# Fitting an antibody to a charged helix and its neighboring loop

How does a binder cover charged and greasy groups that lie side by side? This site on a Sphingomonas MazG nucleotide pyrophosphohydrolase domain protein combines a glutamate-rich helix with a loop bearing aromatic rings and exposed backbone. Burying nonpolar surface is generally favorable, but polar groups stripped of water need new partners.

Target sequence: MNRKEHLMITAAEEAMEVGHRISKALRFGLTEVQPGQPLTNAERIIDEFHDLFVMMEMLREEGHLPYTSFVPGIEKTDAKREKVNRLMDTISRREGTLDD

Starting antibody Fv: VH: QVQLVESGGGVVRPGRSLRLSCAASGFTFSDNNMNWVRQAPGKGLEWVAYIGVNPEFPYYRDSVKGRFTISRDDSKNTLYLQMNSLRTEDTAVYYCARLNVSYSPPSYLPIGMDVWGLGTTVTVSS VL: DIVMTQSPLSLSVTPGEPASISCRSSQSLQLLFGYNYLDWYLQKPGHSPQLLIYLASRRASGVPDRFSGSGSGTEYTLKISRVEAEDVGVYYCMQRLDVPFTFGQGTKLEIK

Structure prediction before any mutation:
């Protein structure tokens, strides 16, 4: 496995850790502190996101991703927020299943 | 002896084409992102184009999009700039420059454009 | 496009005295956290540009320690603690946060 492939696998692992910590938060609570750990699940989610971002930055700088800013414009982020909100509203109307 | 050497400049009339070359030596060309930067007579530096280690991600300044094509041949350690439909405002010295990342342990250094060629002159006049 | 604005555009300095050049960007050059993607170049008369400072504050290989860079976000400064005759030329800041990469207008440094 070459350097590019190692960096990409490390980035994938960091992305999986974000998902892992979100799953922990859903199962055990955002404020839960796991035995032997200093951080809540919420704090750990943020830490893993920062690690993922560092890996994405390294991939860009080494030429393995497009050389653009990773900070999206407000139009793109507003579109995503609206899309997610429409999905939540659609699920609620269709099924009556979205709980508080 | 890290070196970049441009060639292919000349004097041409508007609407004609030129192809610039940049020969690289003394470093692993295929591991480096590359740029073309130009300087009109008596003016400042102006970025023209970028090509990454993955050559499917080229970028251009707006004023040259559709007219210029950046490419690379890693087997020849050579960067190219194909310049079509040349205009008088394209008159400049053209430099190639590598965009470098050094990762010699323990350091990780996204250094930037640390090696430049001597430049090749393009003059577009009627 | 990210606009880079340098000041002053011209600077005349007595040898041995300090010099300071500022560079302002139309938006932050910081990619979330850590690095500010701002580099400084010197073009000596008759020569190609050479890298002086990268990522706002890091000296390139072989650059004397009388050169220093500072700043973050939208405001950056290049300082020369004691100007020498060999420092004559045009200084450019450049952002590489995002394509298109853009340079400042340049600052011409001369010796009085």
């Amino acid at each position: 496995m070459n350097r590019k492939e190692h960096l990409m696998i490390t980035a994938a692992e960091e992305a999986m850790e974000v998902g892992h910590r979100i799953s922990k938060a859903l199962r055990f609570g955002l404020t839960e502190v796991q035995p032997g750990q200093p951080l809540t699940n919420a704090e750990r989610i943020i830490d893993e996101f920062h690690d993922l971002f560092v890996m994405m930055e390294m991939l860009r700088e080494e030429g393995h991703l497009p050389y653009t800013s990773f900070v999206p414009g407000i139009e793109k982020t507003d579109a995503k927020r609206e899309k997610v909100n429409r999905l939540m509203d659609t699920i609620s109307r269709r099924e009556g299943t979205l709980d508080d | 002896q890290v070196q970049l050497v441009e060639s292919g400049g000349g004097v041409v009339r508007p609407g004609r084409s030129l192809r610039l070359s940049c020969a690289a030596s003394g470093f692993t060309f295929s591991d480096n992102n590359m740029n073309w930067v130009r300087q009109a007579p008596g003016k400042g530096l102006e970025w023209v184009a970028y090509i990454g280690v993955n050559p499917e991600f080229p970028y251009y300044r707006d004023s040259v999009k559709g007219r210029f094509t950046i490419s690379r041949d890693d087997s020849k350690n050579t960067l190219y700039l194909q310049m079509n439909s040349l205009r008088t405002e394209d008159t400049a010295v053209y430099y190639c420059a590598r965009l470098n990342v050094s990762y010699s342990p323990p350091s990780y250094l996204p250094i930037g454009m640390d090696v430049w060629g001597l430049g090749t002159t393009v003059t577009v006049s009627s | 496009d990210i606009v880079m604005t340098q000041s002053p555009l011209s600077l005349s300095v007595t040898p041995g005295e300090p010099a300071s050049i500022s560079c302002r960007s139309s938006q932050s050059l910081q990619l979330l956290f850590g690095y500010n993607y701002l580099d400084w170049y010197l073009q000596k008369p008759g020569h190609s540009p050479q890298l002086l400072i990268y990522l706002a504050s890091r000296r390139a290989s072989g650059v004397p320690d009388r050169f220093s860079g500072s700043g973050s976000g939208t405001e950056y400064t290049l300082k020369i603690s004691r100007v020498e005759a060999e420092d004559v030329g045009v200084y450019y800041c450049m952002q590489r946060l995002d394509v298109p990469f853009t340079f400042g207008q340049g600052t011409k440094l001369e010796i009085k």

H: and L: mark the binder's heavy and light chains, while target residues have no prefix. Numbering is sequential along each chain. All structures and binding effects here are computed rather than measured. Each round mutates the incumbent, the best design so far.

## Round 1

H:V101->Y is predicted to impair binding. The valine, in CDR-H3, rests against E61. The mutant cannot be placed reliably, so crowding by the larger ring is only a possible explanation.

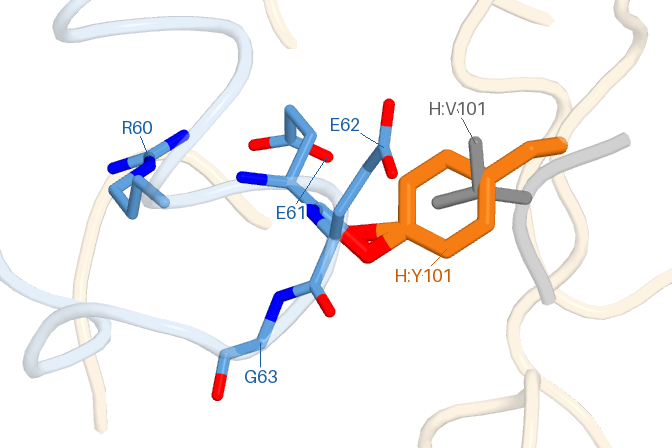
H:V101->Y near target E61 and E62, with the old side chain gray, the new one orange and target residues blue. Here and below, any dashes link polar atoms that lie close in one sampled model; the text goes by what most predictions agree on, which may be fewer bonds.

## Round 2

H:Y103->D gives a predicted loss. This CDR-H3 tyrosine lies against R3 and E62. The new contacts are uncertain, but aspartate offers much less packing surface and may bring negative charge close to E62.

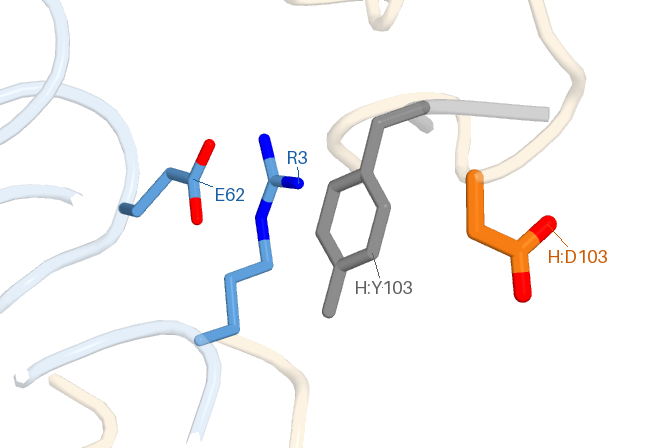
H:Y103->D with target R3 and E62.

## Round 3

H:N33->I + L:D98->T is predicted to diminish binding. In CDR-H1, a hydrogen bond to the E61 backbone gives way to packing on G63 and Y67. In CDR-L3, threonine bonds to the Y67 backbone, whereas aspartate touches T68 and S69 and bonds to the S69 backbone. The salt bridge from L:R96 to E61 also disappears. Poorer pairing of E61 may matter, though neither mutation can be blamed alone.

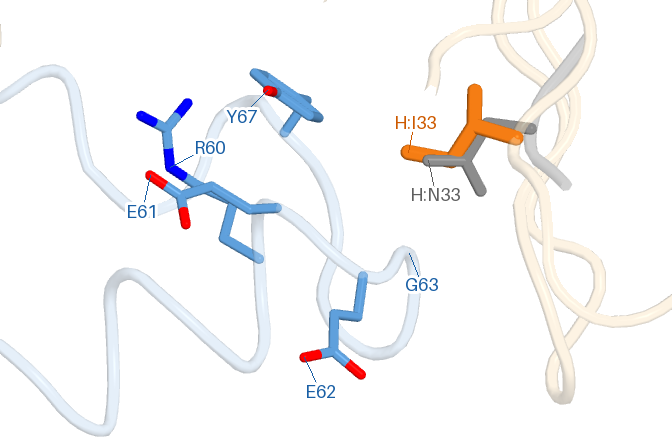
H:N33->I near target E61, G63 and Y67.

## Round 4

H:Y108->N brings a large predicted loss. The CDR-H3 tyrosine does two jobs, packing against M58 and hydrogen-bonding to E62. No dependable pose emerges for asparagine, which is polar but probably too short to do both.

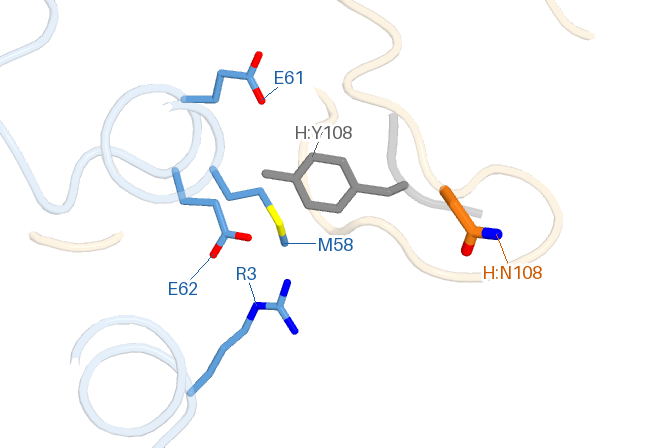
H:Y108->N with target M58 and E62.

## Round 5

H:Y50->W + L:L31->E is predicted to impair binding. The CDR-H2 tyrosine touches Y67, and the CDR-L1 leucine nestles among F53, E57, S69 and F70. Extra bulk at the first position or a carboxylate near E57 could be responsible, but the mutant's geometry is unresolved.

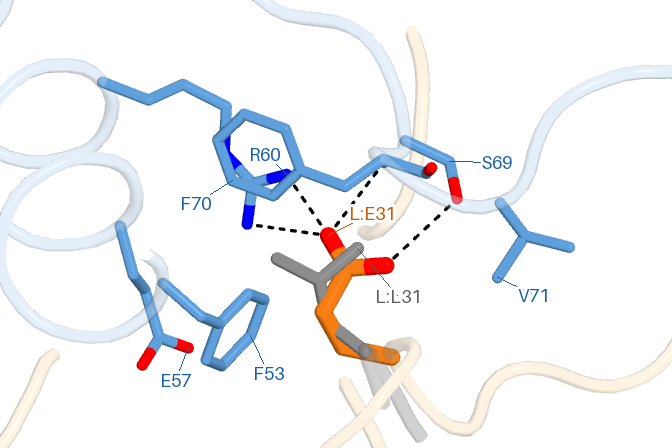
L:L31->E among target F53, E57, S69 and F70.

## Round 6

L:V99->L leaves predicted binding about the same. This CDR-L3 valine only grazes Y67 and T68, while the longer leucine settles against Y67. Packing grows at R60 and S69, but H:Y59 leaves T68. New contacts need not add up to a benefit, and the starting design remains the incumbent.

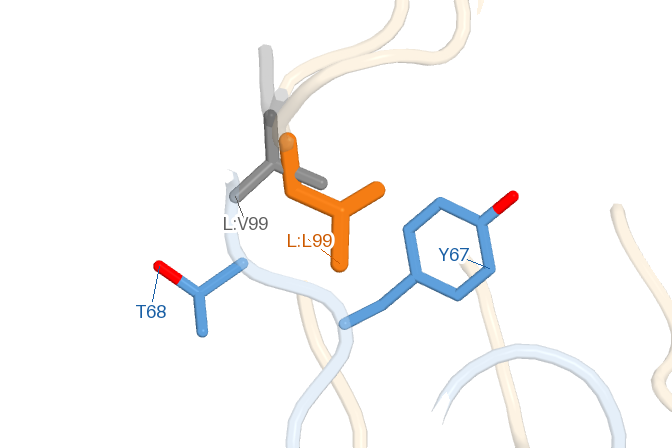
L:V99->L beside target Y67 and T68.

## Round 7

With H:Y108->I comes a predicted loss. Isoleucine cannot replace the tyrosine's hydrogen bond to E62, and its placement is uncertain. The penalty is milder than with asparagine, which suggests that nonpolar bulk near M58 has some value of its own.

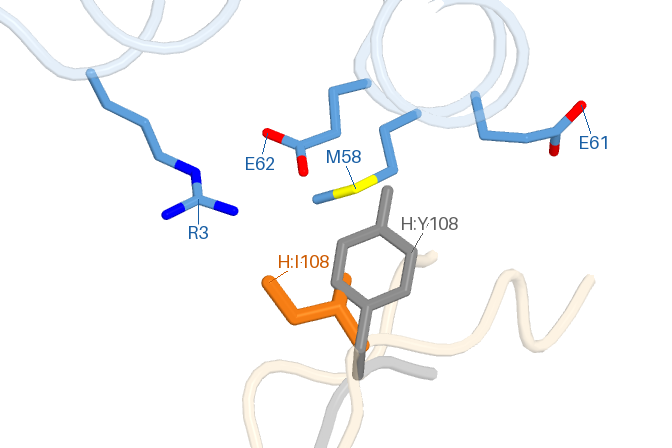
H:Y108->I with target M58 and E62.

## Round 8

H:F57->L + H:P110->Q is predicted to diminish binding sharply. The CDR-H2 phenylalanine covers L65 and P66, while the CDR-H3 proline only brushes E61. Losing the aromatic surface or loosening CDR-H3 might explain the result, but there is no trustworthy mutant pose to consult.

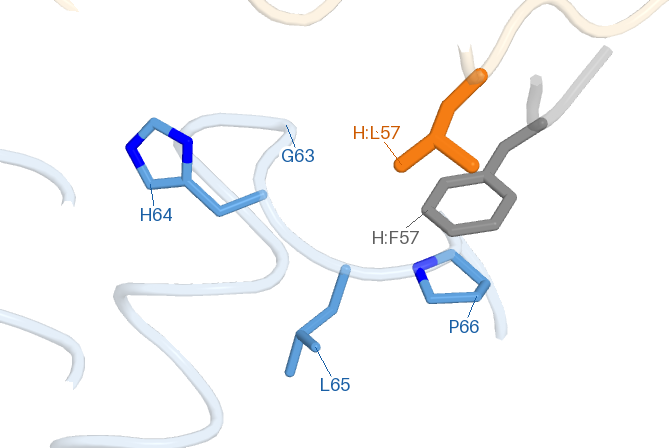
H:F57->L beside target L65 and P66.

## Round 9

H:N54->D is predicted to improve binding and enters the incumbent. The CDR-H2 asparagine hardly reaches G63. Aspartate packs against K4 and forms a salt bridge with it, alongside a backbone-to-backbone hydrogen bond with G63 and a backbone hydrogen bond to H64. Because the two side chains are nearly the same size, the added charge probably drives the change, perhaps drawing the loops together.

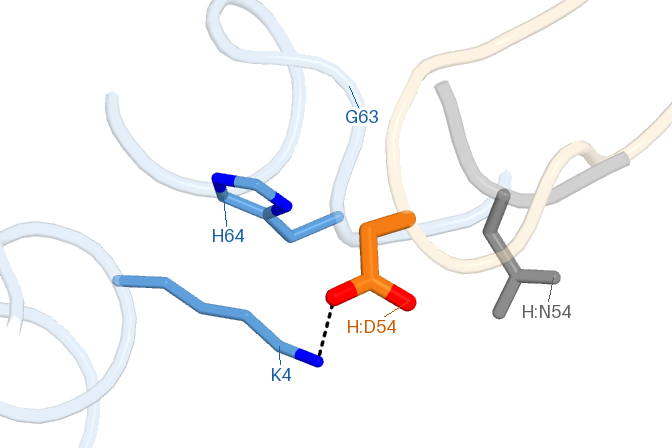
H:N54->D with target K4, G63 and H64.

## Round 10

H:N33->F + L:D98->N produces a large predicted loss. The incumbent uses these positions to bond to the E61 backbone and to touch T68 and S69. Phenylalanine has no side-chain donor and may be too bulky, although the paired mutations and an uncertain structure leave the cause open.

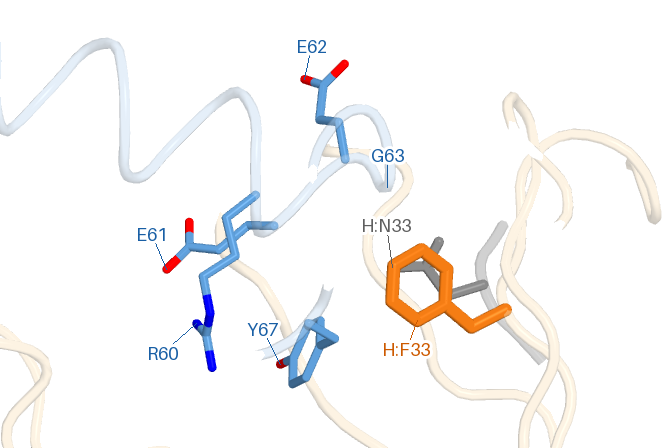
H:N33->F near target E61, G63 and Y67.

## Round 11

H:F57->W makes essentially no predicted difference and is not kept. Phenylalanine contacts L65 and P66, whereas tryptophan retains only P66, and elsewhere L:L31 reaches R60. The position seems to tolerate either aromatic side chain.

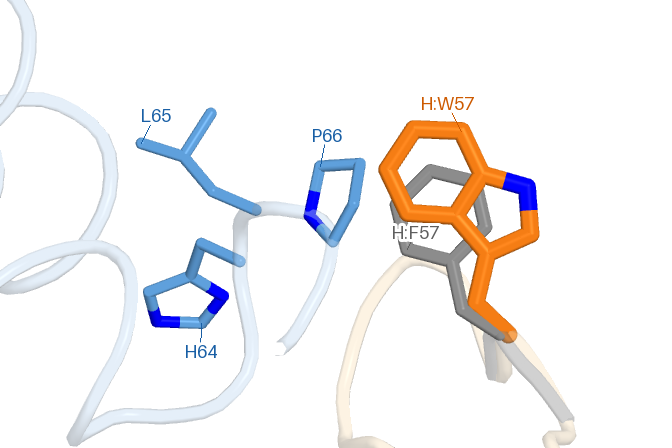
H:F57->W beside target H64, L65 and P66.

## Round 12

L:Y37->K is predicted to impair binding severely. This CDR-L1 tyrosine hydrogen-bonds to E57 and leans on E61. Lysine looks complementary to both acids, yet yields no convincing pose. A rigid ring holding a hydroxyl in place may fit better than a flexible charge that is costly to strip of water.

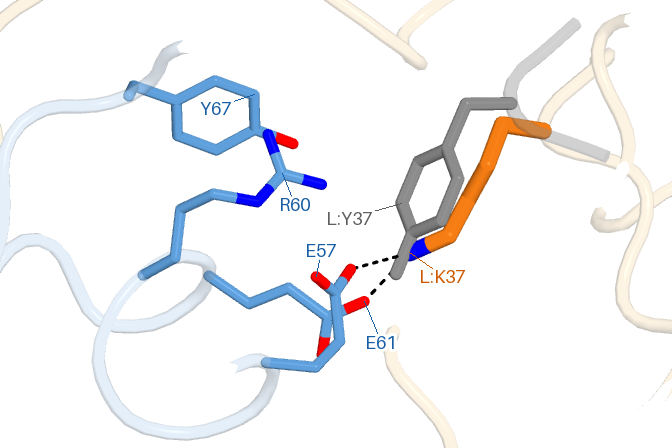
L:Y37->K with target E57 and E61.

## Round 13

For H:N33->P, the predicted loss is large. Proline cannot donate asparagine's hydrogen bond to the E61 backbone, and it also restricts the binder's own backbone. Either effect could contribute, and the resulting arrangement is unclear.

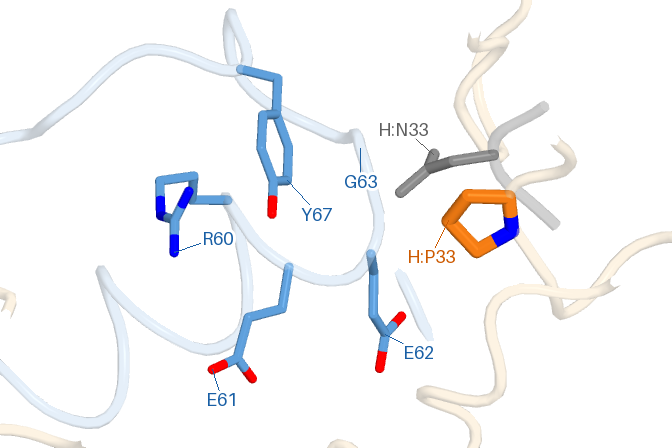
H:N33->P near target E61 and G63.

## Round 14

H:Y103->L is predicted to diminish binding greatly. Leucine keeps the contact with R3 but gives up E62. Meanwhile H:Y108 loses both its packing on M58 and its hydrogen bond to E62. Since aspartate also fares poorly here, the tyrosine may help organize this part of CDR-H3.

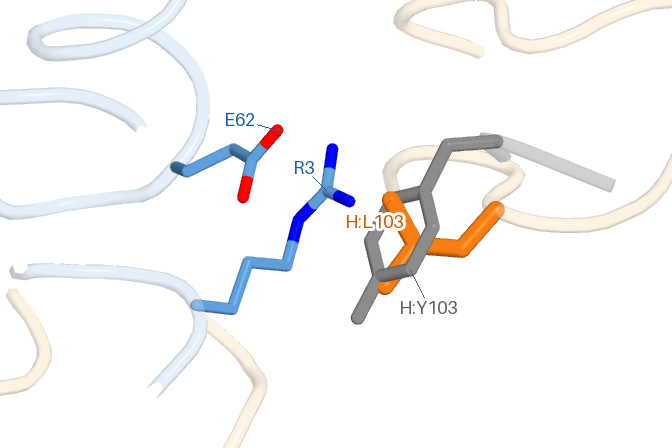
H:Y103->L with target R3 and E62.

## Round 15

L:L31->R results in a predicted loss. Arginine forms a salt bridge with E57, but abandons leucine's packing on F53, S69 and F70 and sits near the positive R60. The bridge from L:R96 to E61 is lost too. The new ion pair apparently cannot cover these costs.

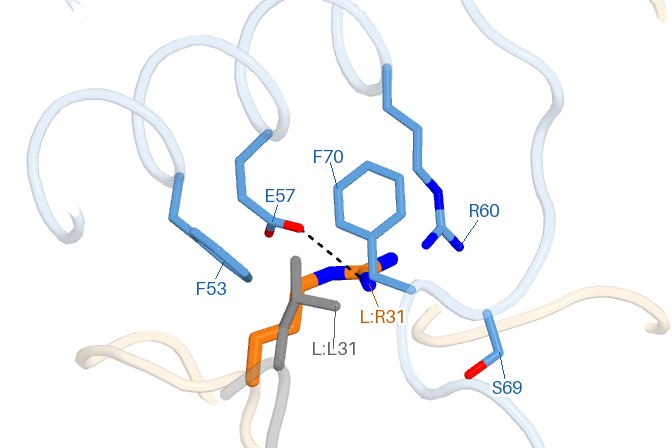
L:L31->R among target F53, E57 and R60.

## Round 16

L:R96->L carries a large predicted loss. The CDR-L3 arginine forms a salt bridge with E61, which leucine cannot do. The mutant complex is poorly defined, but leaving that carboxylate without its countercharge is a likely cause.

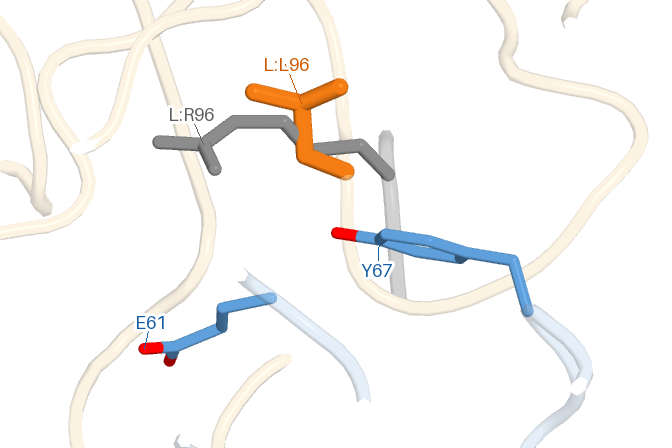
L:R96->L with target E61 and Y67.

## Round 17

L:F33->S is predicted to boost binding and is carried forward. In CDR-L1, packing on H50 and F53 is exchanged for a hydrogen bond to E57. Elsewhere H:Y59 engages Y67 as H:L99 leaves it, and H:Y108 bonds to E61 as L:Y37 loses contact there. The small hydroxyl side chain may both satisfy the acid and let the interface resettle.

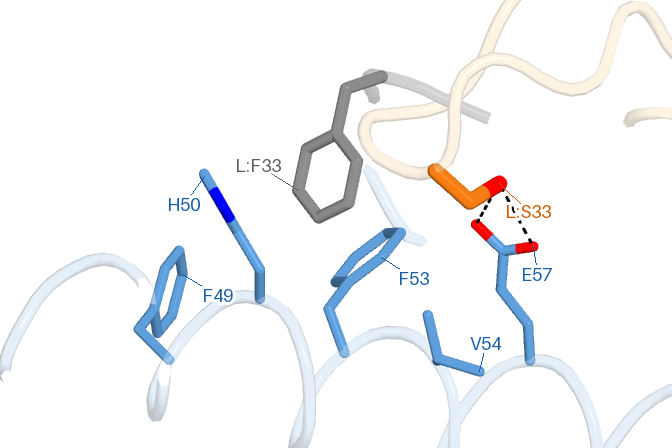
L:F33->S near target H50, F53 and E57.

## Round 18

H:P106->R + L:Q30->L yields a predicted gain, and both join the incumbent. Neither position, in CDR-H3 and CDR-L1 respectively, touches the target consistently before or after. Elsewhere the model gains the L:R96 salt bridge to E61 and packing of L:S33 on F53 and H:Y108 on E62, while shedding other contacts with E57, E61 and E62. Direct contacts do not explain the gain, and an effect on loop shape is only a guess.

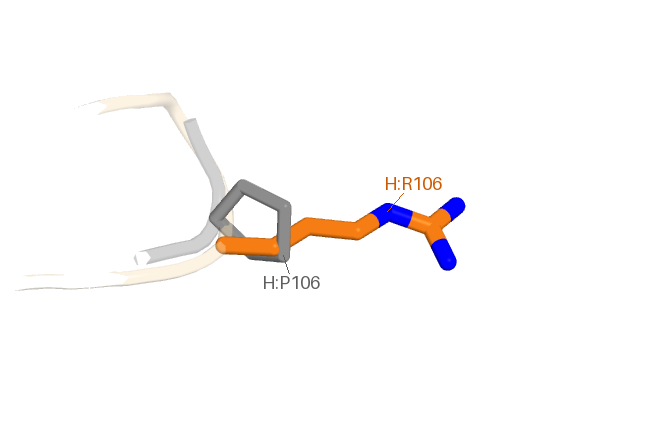
H:P106->R, with no target residue close enough to draw.

## What this target wants from a binder

The best design carries H:N54->D + H:P106->R + L:Q30->L + L:F33->S. It shows a large predicted gain over the start, with a confidently modelled interface.

Final sequence: VH: QVQLVESGGGVVRPGRSLRLSCAASGFTFSDNNMNWVRQAPGKGLEWVAYIGVDPEFPYYRDSVKGRFTISRDDSKNTLYLQMNSLRTEDTAVYYCARLNVSYSPRSYLPIGMDVWGLGTTVTVSS VL: DIVMTQSPLSLSVTPGEPASISCRSSQSLLLLSGYNYLDWYLQKPGHSPQLLIYLASRRASGVPDRFSGSGSGTEYTLKISRVEAEDVGVYYCMQRLDVPFTFGQGTKLEIK

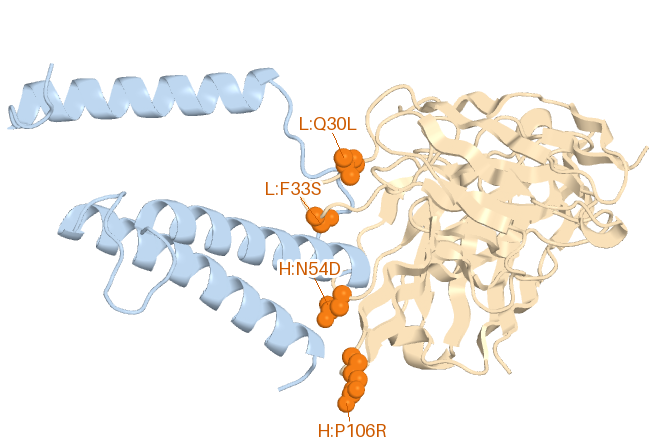
The final complex, with the target pale blue, the binder pale orange and side chains that differ from the start as orange spheres.

The predictions favor well-placed partners for the helix's acids: arginine at L:96 for E61, tyrosine at H:108 for E62 and nearby M58, and hydroxyls from L:Y37 and L:S33 for E57. Near the target's N terminus, they favor aspartate at H:54 facing K4 and tyrosine at H:103 against R3. Asparagine at H:33 suits the backbone of E61.

Nonpolar packing completes the modelled interface, with leucine at L:31 against F53 and an aromatic residue at H:57 over P66. H:Y50, H:Y59, L:V99 and L:F101 surround Y67, though their individual contributions are less clear.

The predictions disfavor replacing the tyrosines at H:103, H:108 and L:37, removing the charge at L:96, or introducing proline at H:33, a large ring at H:101 or arginine at L:31. Positive charge aimed at the acidic helix is not enough: both such mutations are predicted to impair binding, probably because they displace side chains that already fit.